Mutations in a minibinder against a Uma2 family endonuclease

The starting design was a 63-residue minibinder, two helices joined by a loop, modelled against a bacterial Uma2 family endonuclease. All structures and binding effects came from computation, not measurement.

Target: MVTTRQRPDAGSEPRAKLTYEDYAKTPDDERWELIDGELIPMASPTVPHQRVDARLGYEFVRLVKQGLGEVFHSIDVVLSPHNTFRPDLIFVSSERADIITHANIQGAPDLVVEIRSPSTAGLDEVTKRELYERYGVPEYWLADPEAQTVTVLILGEDGYEVVGIYAKSDTLTSPTLEGFSIDLSEIFM

Starting design: MPSFIREFLRRRRRRALRREIFKLGMRIEELEVQDVLTEEQEREYKEAKRRNRAVRKMLREMR

Here is the predicted structure of the unmutated complex.
């Protein structure tokens, strides 16, 4: 598969990495992420992916109703001039509401969820995980609709540490969002 | 009113540390994309990575 489909600046001249300005020029009907200055096409979501996304998002509404923050699906998260991601789901605490702008999120969320799909395996997962680590995202979840698991990682001194691998029969507890737990049988029904 | 003040100051400190990690991340990225670093830049890179680890530790301990 070609990864460079109609980039805005597929230039005839040698250039440094692409920026958010280049990303913002992409057509509205195309779905891209900007990863280390390169435009990477987003996979089309599958039905299992969308179910997990919606059901997890519903659980985060409890925190929103408590005034503890906001949850977003697939919104632009600008981490640097060369990195703009669209995680499946993010949570931004009320303490850090200043990163929320009208158009996008300008900074590292408090929690990022990525939901695995058949077409996203491999390199992009590793690169995104490393960049979330670099910019200080405290909690990162990798949900796998096929395996029916959620892996929870937290940022430690030496990088992300896996603190739990939760299956459908388990209750997931967030290490950084106090009192927040999810019955995964509700997610993977 | 020490408990409300302590919590307010703790939240301020956490926000400052999160902002520092973010700035360190940007500087680390800037240095990593260069083919060659000067001696000063190489020292700055190592210091930024060390500080980043220290701030991560502080944030984890504040939870």
């Amino acid at each position: 598969m070609v990864t460079t489909r109609q980039r805005p600046d597929a230039g005839s001249e040698p250039r440094a990495k692409l920026t958010y300005e280049d990303y913002a020029k992409t057509p509205d009907d195309e779905r891209w992420e900007l990863i280390d200055g390169e435009l990477i096409p987003m996979a089309s979501p599958t039905v299992p992916h969308q179910r997990v996304d919606a059901r997890l998002g519903y659980e985060f509404v409890r925190l929103v109703k408590q005034g503890l923050g906001e949850v977003f699906h697939s919104i632009d998260v600008v981490l640097s001039p060369h990195n703009t991601f669209r995680p499946d789901l993010i949570f931004v605490s009320s303490e850090r509401a200043d990163i929320i702008t009208h158009a996008n999120i300008q900074g590292a969320p408090d929690l990022v969820v990525e939901i695995r799909s058949p077409s996203t395996a491999g390199l992009d997962e590793v690169t995104k995980r490393e960049l979330y680590e670099r910019y200080g995202v405290p909690e990162y979840w990798l949900a796998d609709p096929e395996a029916q698991t959620v892996t929870v990682l937290i940022l430690g001194e030496d990088g992300y540490e896996v603190v739990g691998i939760y299956a459908k029969s388990d209750t997931l507890t967030s290490p950084t969002l106090e009192g927040f737990s999810i019955d995964l049988s509700e997610i993977f029904m | 009113m020490p408990s409300f003040i302590r919590e307010f100051l703790r939240r301020r400190r956490r926000r400052a540390l999160r902002r520092e990690i973010f700035k360190l991340g940007m500087r680390i990225e800037e240095l990593e994309v260069q083919d060659v670093l000067t001696e000063e830049q190489e020292r700055e890179y190592k210091e930024a990575k060390r500080r980043n680890r220290a701030v991560r530790k502080m944030l984890r301990e504040m939870r």

Helix 1 of the binder laid Arg11, Arg14, Arg15 and Arg18 against a mostly acidic patch formed by target Glu95, Arg96 and Asp110. Further along, its Phe22 and Met26 rested on target Tyr135, and its Glu29 hydrogen-bonded to target Ser80, Asn83 and Tyr135. Helix 2 presented Arg53, Arg56, Lys57 and Arg60 to another acidic surface, made of target Glu133, Glu157, Asp158 and Glu161. Each mutant was built on the best design so far and compared with it.

The Arg15Glu+Gly25Thr mutant showed far poorer predicted binding. Binder Arg15 had leaned on target Glu95, and Gly25 had grazed target Arg134 and Tyr135. The mutant could not be placed reliably, so its contacts were unknown. Glutamate may have been repelled by the acidic patch, or threonine may have crowded a spot where the helix ran close to the target.

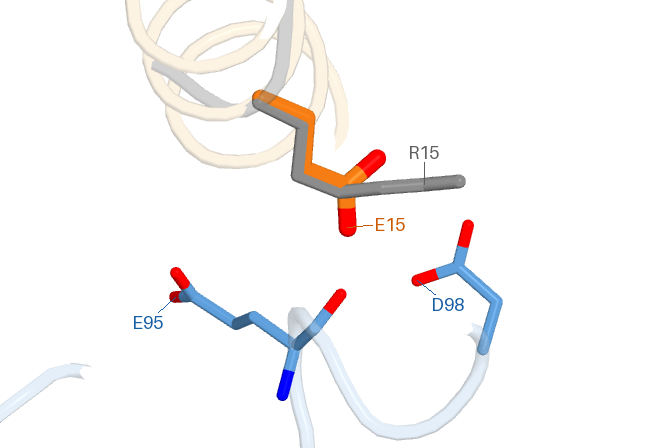
Arg15Glu laid onto the earlier pose near target Glu95 and Asp98, with the old side chain gray, the new one orange and target residues blue. Throughout, dashed lines are the polar contacts of just the one model drawn; only those that persist from model to model count as bonds in the text.

Under Arg11Leu+Arg60Lys+Arg63Lys, modelled binding was far worse. The binder's Arg11 had touched target Glu95, its Arg60 had formed a salt bridge with target Glu161, and its Arg63 had met target Thr176. No dependable pose emerged. Leucine removed a charge and the lysines shortened the reach of the others, but their effects could not be separated.

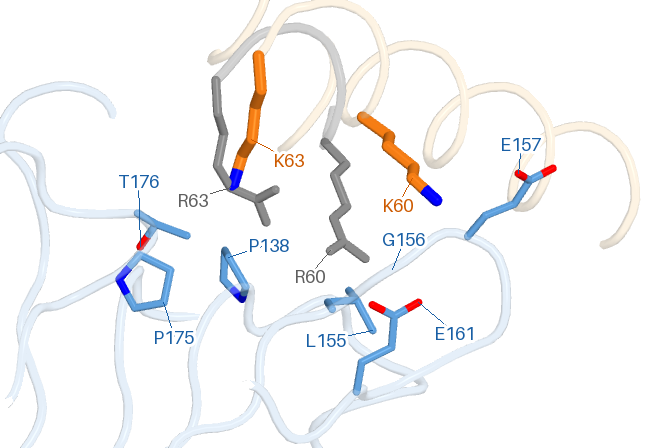
Arg60Lys and Arg63Lys, with target Glu161, Pro175 and Thr176.

Arg18Lys+Glu29Asp likely made a far poorer binder than the starting design. Binder Arg18 had paired with target Asp110 and hydrogen-bonded to the backbone of target Ala108 and Pro109, while Glu29 had reached into the polar site around target Ser80. Both charges were preserved, yet the pose became uncertain, suggesting that side-chain length or geometry mattered at one or both positions.

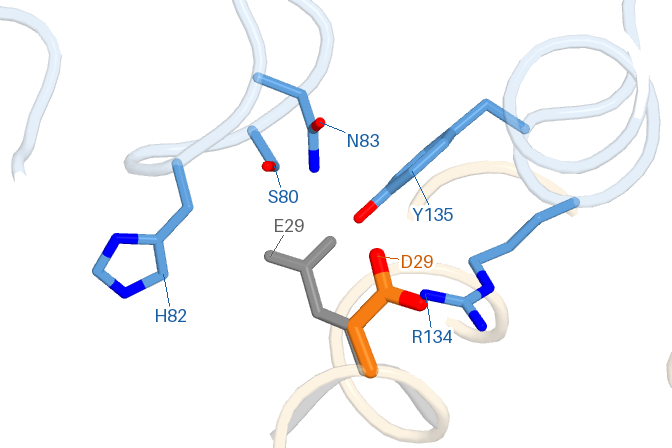
Glu29Asp laid onto the earlier pose, with target Ser80, Asn83 and Tyr135.

The Arg18Met+Val33Leu mutant showed far better predicted binding and became the best design so far. Binder Arg18 had sat close to the like charge of target Arg96. Met18 gave up the polar bonds and packed against target Arg96, Asp110 and Pro138, plausibly relieving that repulsion. Binder Arg14 picked up a salt bridge to target Asp110, and binder Leu59 settled on target Pro138. Leu33 touched target Lys17 as valine had. The contact changes centred on position 18, although neither mutation was tested alone.

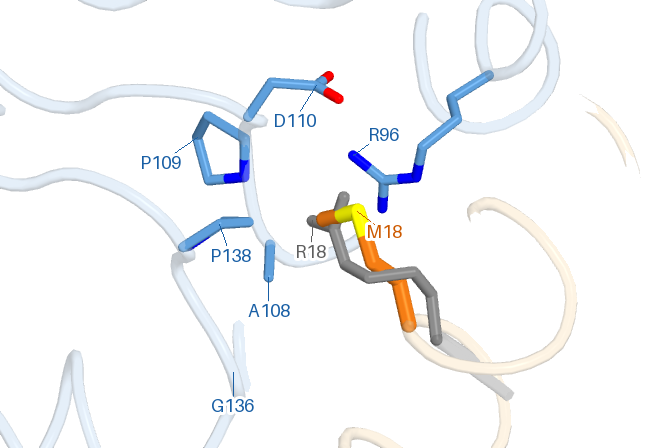
Arg18Met, with target Arg96, Asp110 and Pro138.

Under Lys57Tyr+Arg60Tyr, computed binding was essentially unaffected, and the pair was not kept. Tyr57 lay on target Glu157 as lysine had. Tyr60 still touched target Ile154 and Gly156, and replaced the salt bridge to target Glu161 with a hydrogen bond. Positive charge seemed dispensable here when packing and a polar contact remained.

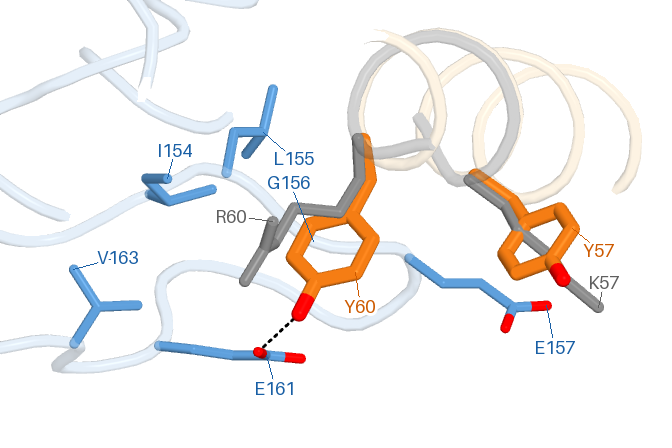
Lys57Tyr and Arg60Tyr, with target Ile154, Glu157 and Glu161.

With Arg6Glu+Arg14Met+Thr38Ser, the binder was expected to be far poorer than the best design so far. Its placement was unreliable. Binder Arg6 and Thr38 had made no lasting target contact, whereas Arg14 had bridged target Glu95 and Asp110. Losing those salt bridges was the most direct explanation, though an unproven one.

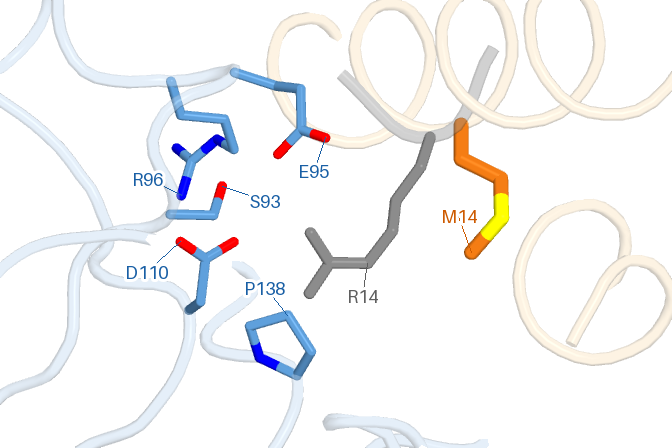
Arg14Met, with target Glu95, Arg96 and Asp110.

The Gln34Tyr+Arg56Lys mutant showed better modelled binding, and both mutations were carried forward. In the binder's loop, Gln34 had lacked a steady partner, but Tyr34 lay across target Ser12, Glu13 and Pro14. Binder Glu32 and Leu33 also gained hydrogen bonds, involving backbone atoms, with target Arg15. Lys56 kept a hydrogen bond to the backbone of target Glu133 but lost the salt bridge, and binder Glu29 lost its own to target Arg134. The newly engaged loop may have outweighed those losses.

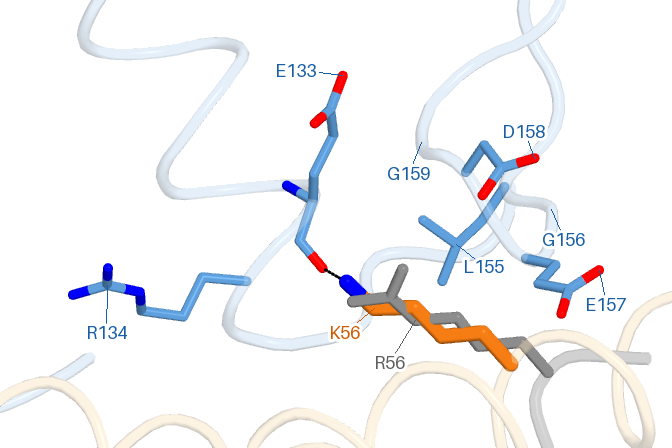
Arg56Lys, with target Glu133, Leu155 and Glu157.

Under Glu29Lys+Glu39Ile+Lys56Arg, predicted binding was far worse. No trustworthy pose was found. Arg56 merely restored an earlier residue, and Ile39 removed a negative charge beside target Asp9. Suspicion therefore fell on Lys29, which could not accept hydrogen bonds from target Ser80, Asn83 and Tyr135 as glutamate could.

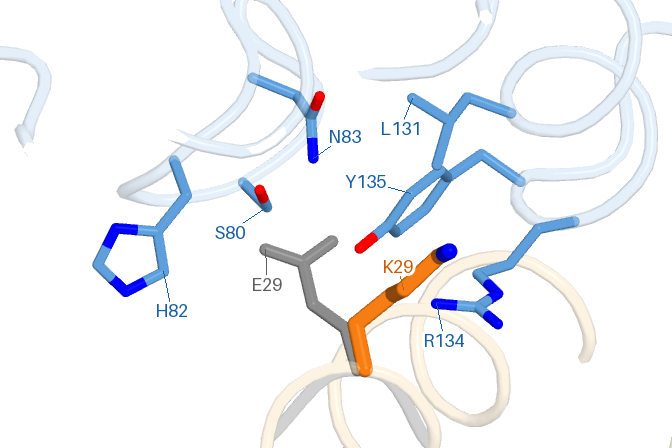
Glu29Lys laid onto the earlier pose, with target Ser80, Asn83, Arg134 and Tyr135.

Arg14Lys+Leu33Gln likely gave a poorer binder than the best design so far. Lys14 kept the salt bridge to target Asp110 and added one to target Glu95. Gln33, however, only brushed the target, where leucine had packed against Pro14, Lys17 and His82 and bonded to the backbone of target Arg15. The pose shifted, and binder Tyr34 left target Ser12 and Glu13. This suggested that a hydrophobic residue at position 33 helped anchor the loop.

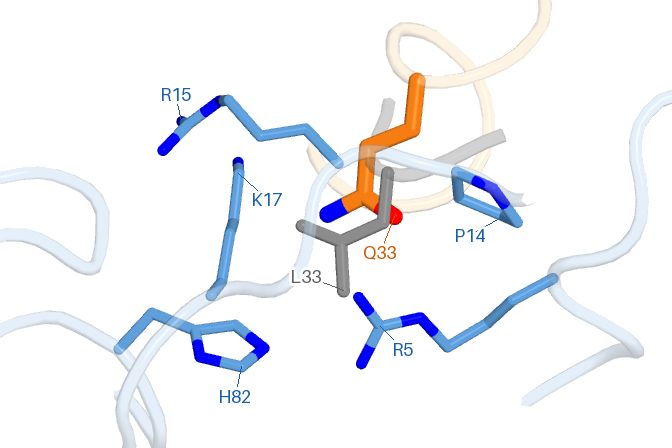
Leu33Gln, with target Pro14, Arg15, Lys17 and His82.

The Glu29Leu+Tyr45Trp mutant showed far poorer computed binding. It had no well-defined position on the target. Binder Tyr45 had made no steady contact, so the likelier cause was that Leu29 could not replace glutamate's hydrogen bonds, although an effect of tryptophan on the fold was not excluded.

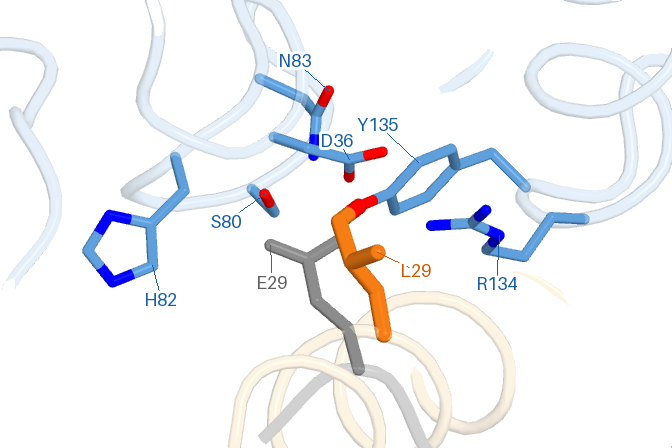
Glu29Leu, with target Ser80, His82, Asn83 and Tyr135.

Under Met18Gln+Asn52Ala, binding was predicted to be far worse. Met18 had packed against target Arg96 and Pro138, while Gln18 scarcely reached the proline. The contacts of binder Arg14 with target Asp110 and binder Leu59 with target Pro138 disappeared too. Ala52 gave up only a glancing contact with target Arg134, which pointed to lost nonpolar packing at position 18 as the larger problem.

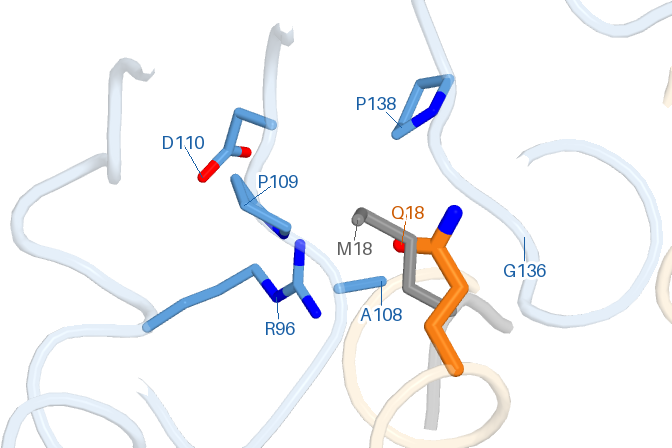
Met18Gln, with target Arg96, Asp110 and Pro138.

With Arg53Ile+Lys56Tyr, the binder was likely far poorer than the best design so far. Binder Arg53 had formed salt bridges with target Glu157 and Asp158, and Lys56 had contacted target Glu133 and Leu155. The mutant could not be positioned with confidence. Removing positive charge from this acidic surface, or adding a bulky ring at position 56, could have been responsible.

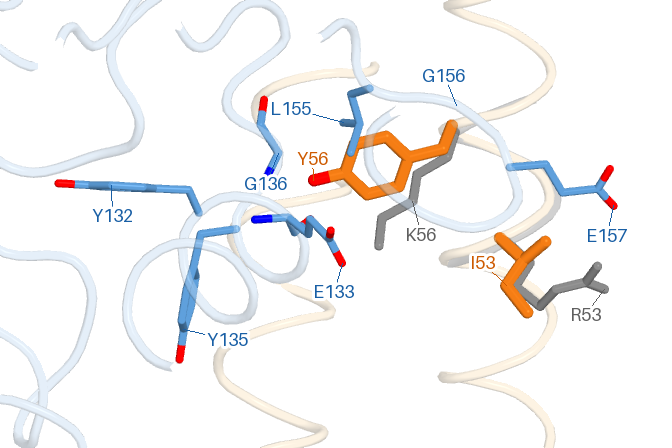
Arg53Ile and Lys56Tyr laid onto the earlier pose, with target Glu133, Leu155 and Glu157.

The Met26Trp+Arg60Asn mutant showed poorer predicted binding. Trp26 retained methionine's contact with target Tyr135, reached target Ser80 and Pro81, and hydrogen-bonded to the backbone of target Leu79. The short Asn60 lost the link to target Glu161 that both arginine and tyrosine had made. That loss may have dominated, or the large indole may have fitted less well than its contacts implied.

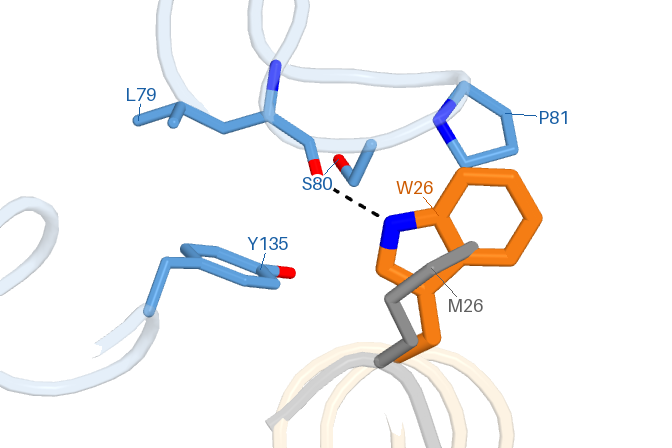
Met26Trp, with target Leu79, Ser80, Pro81 and Tyr135.

Under Thr38Ser+Asn52Glu, modelled binding was far worse. Binder Thr38 had only skimmed target Asp9, Ala10 and Gly11, and Asn52 had only skimmed target Arg134. These faint contacts did not explain the result, and the mutant's pose was unresolved. One possibility was that a new negative charge on helix 2 disfavored its approach to the acidic surface.

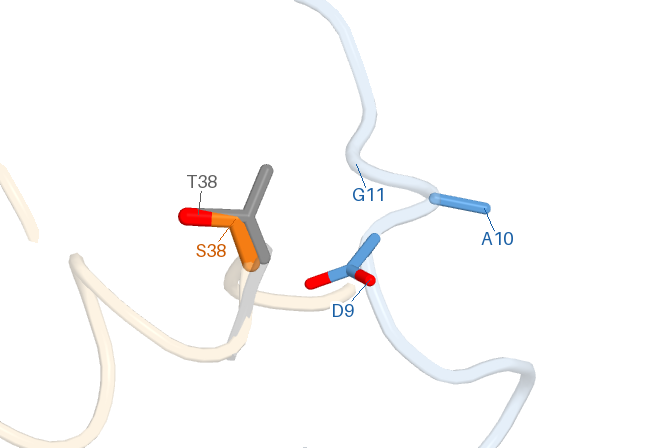
Thr38Ser laid onto the earlier pose, with target Asp9, Ala10 and Gly11.

Met26Ile+Thr38Ser+Asn52His was predicted to make a better binder than the best design so far, and replaced it. Ile26 touched target Ser80 as well as Tyr135, and Ser38 settled against target Ala10. His52 turned a marginal contact with target Arg134 into packing and a hydrogen bond to its backbone. Binder Lys56 traded its bond to the backbone of target Glu133 for a salt bridge and also bonded to the backbone of target Glu157. No mutation could be credited alone, but the presence of Ser38 here suggested that Glu52 had been the previous mutant's liability.

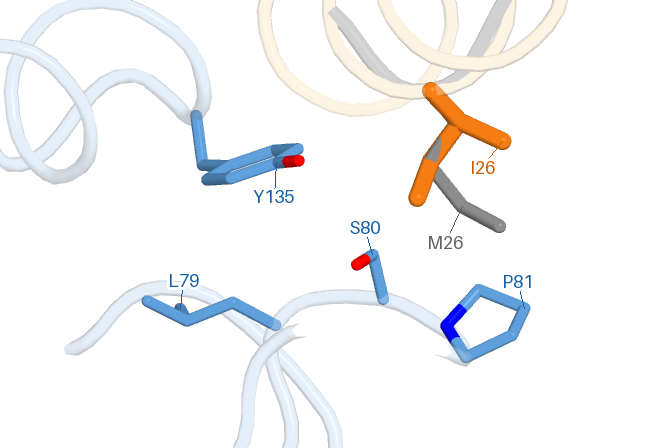
Met26Ile, with target Ser80 and Tyr135.

The Arg19Glu+Ile26Val+Ser38Asn mutant showed roughly unchanged predicted binding and was set aside. Glu19 turned a salt bridge with target Asp98 into a meeting of like charges. Val26 kept target Tyr135 but lost Ser80, Asn38 stayed on target Ala10, and binder Glu29 lost its hydrogen bond to target Asn83. The contacts did not explain why these losses cost so little.

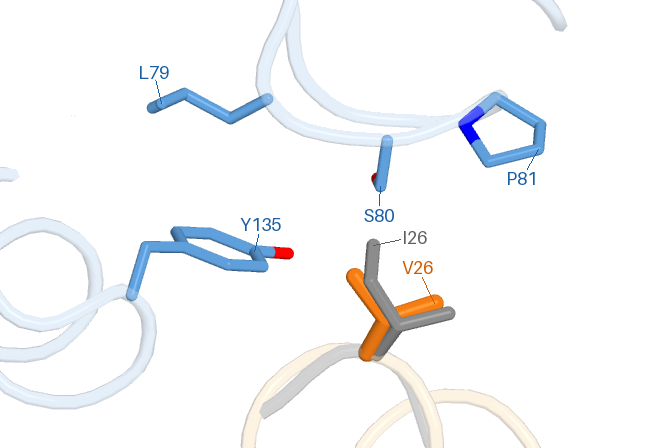
Ile26Val, with target Leu79, Ser80 and Tyr135.

Under Phe22Ser+Val36Glu, computed binding was about the same, and neither mutation was kept. Phe22 had packed against target Leu79, Gly107 and Tyr135, whereas Ser22 hydrogen-bonded to the backbone of that tyrosine. Glu36 lost valine's contacts with target Gly11 and Ser12. The new bond may have compensated in part, or the old contacts may have contributed little.

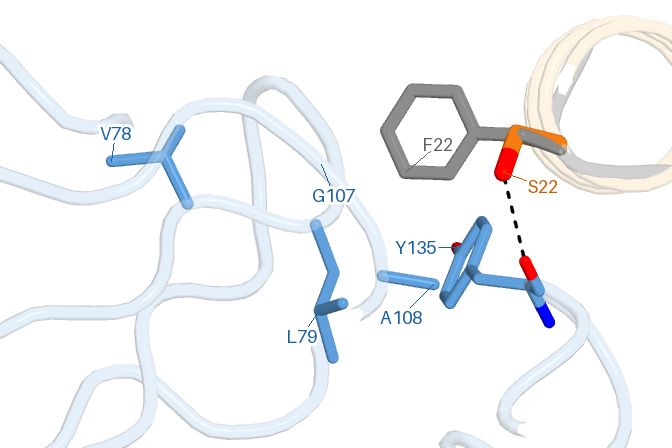
Phe22Ser, with target Leu79, Gly107 and Tyr135.

The best design overall carried Arg18Met+Met26Ile+Val33Leu+Gln34Tyr+Thr38Ser+Asn52His+Arg56Lys. It had a confidently modelled interface and was predicted to bind far better than the starting design.

Final design: MPSFIREFLRRRRRRALMREIFKLGIRIEELELYDVLSEEQEREYKEAKRRHRAVKKMLREMR

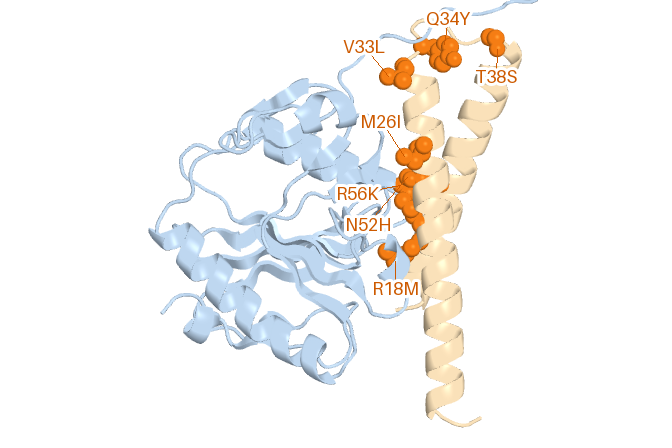
The final complex, with the target pale blue, the binder pale orange and the side chains that differ from the start as orange spheres.

On helix 1, the predictions favored a positive residue at binder position 14 facing target Asp110, a nonpolar methionine at 18 against target Arg96 and Pro138, and glutamate at 29 in the polar site around target Ser80 and Tyr135. Around the loop, they favored leucine at 33 and tyrosine at 34 against the target stretch from Ser12 to Lys17. On helix 2, they favored histidine at 52 against target Arg134, positive side chains at 53 and 56 facing the acidic surface, and a long hydrogen-bond donor at 60 that could reach target Glu161. Binder positions 19, 22, 36, 38 and 57 appeared more tolerant, and isoleucine or valine served at 26.

The predictions argued against shortening Glu29 or removing its charge, placing glutamine at 18 or 33, neutralizing 14 or the pair at 53 and 56, and adding glutamate at binder positions 15 or 52. Because every mutant combined mutations, each of these preferences remained an inference.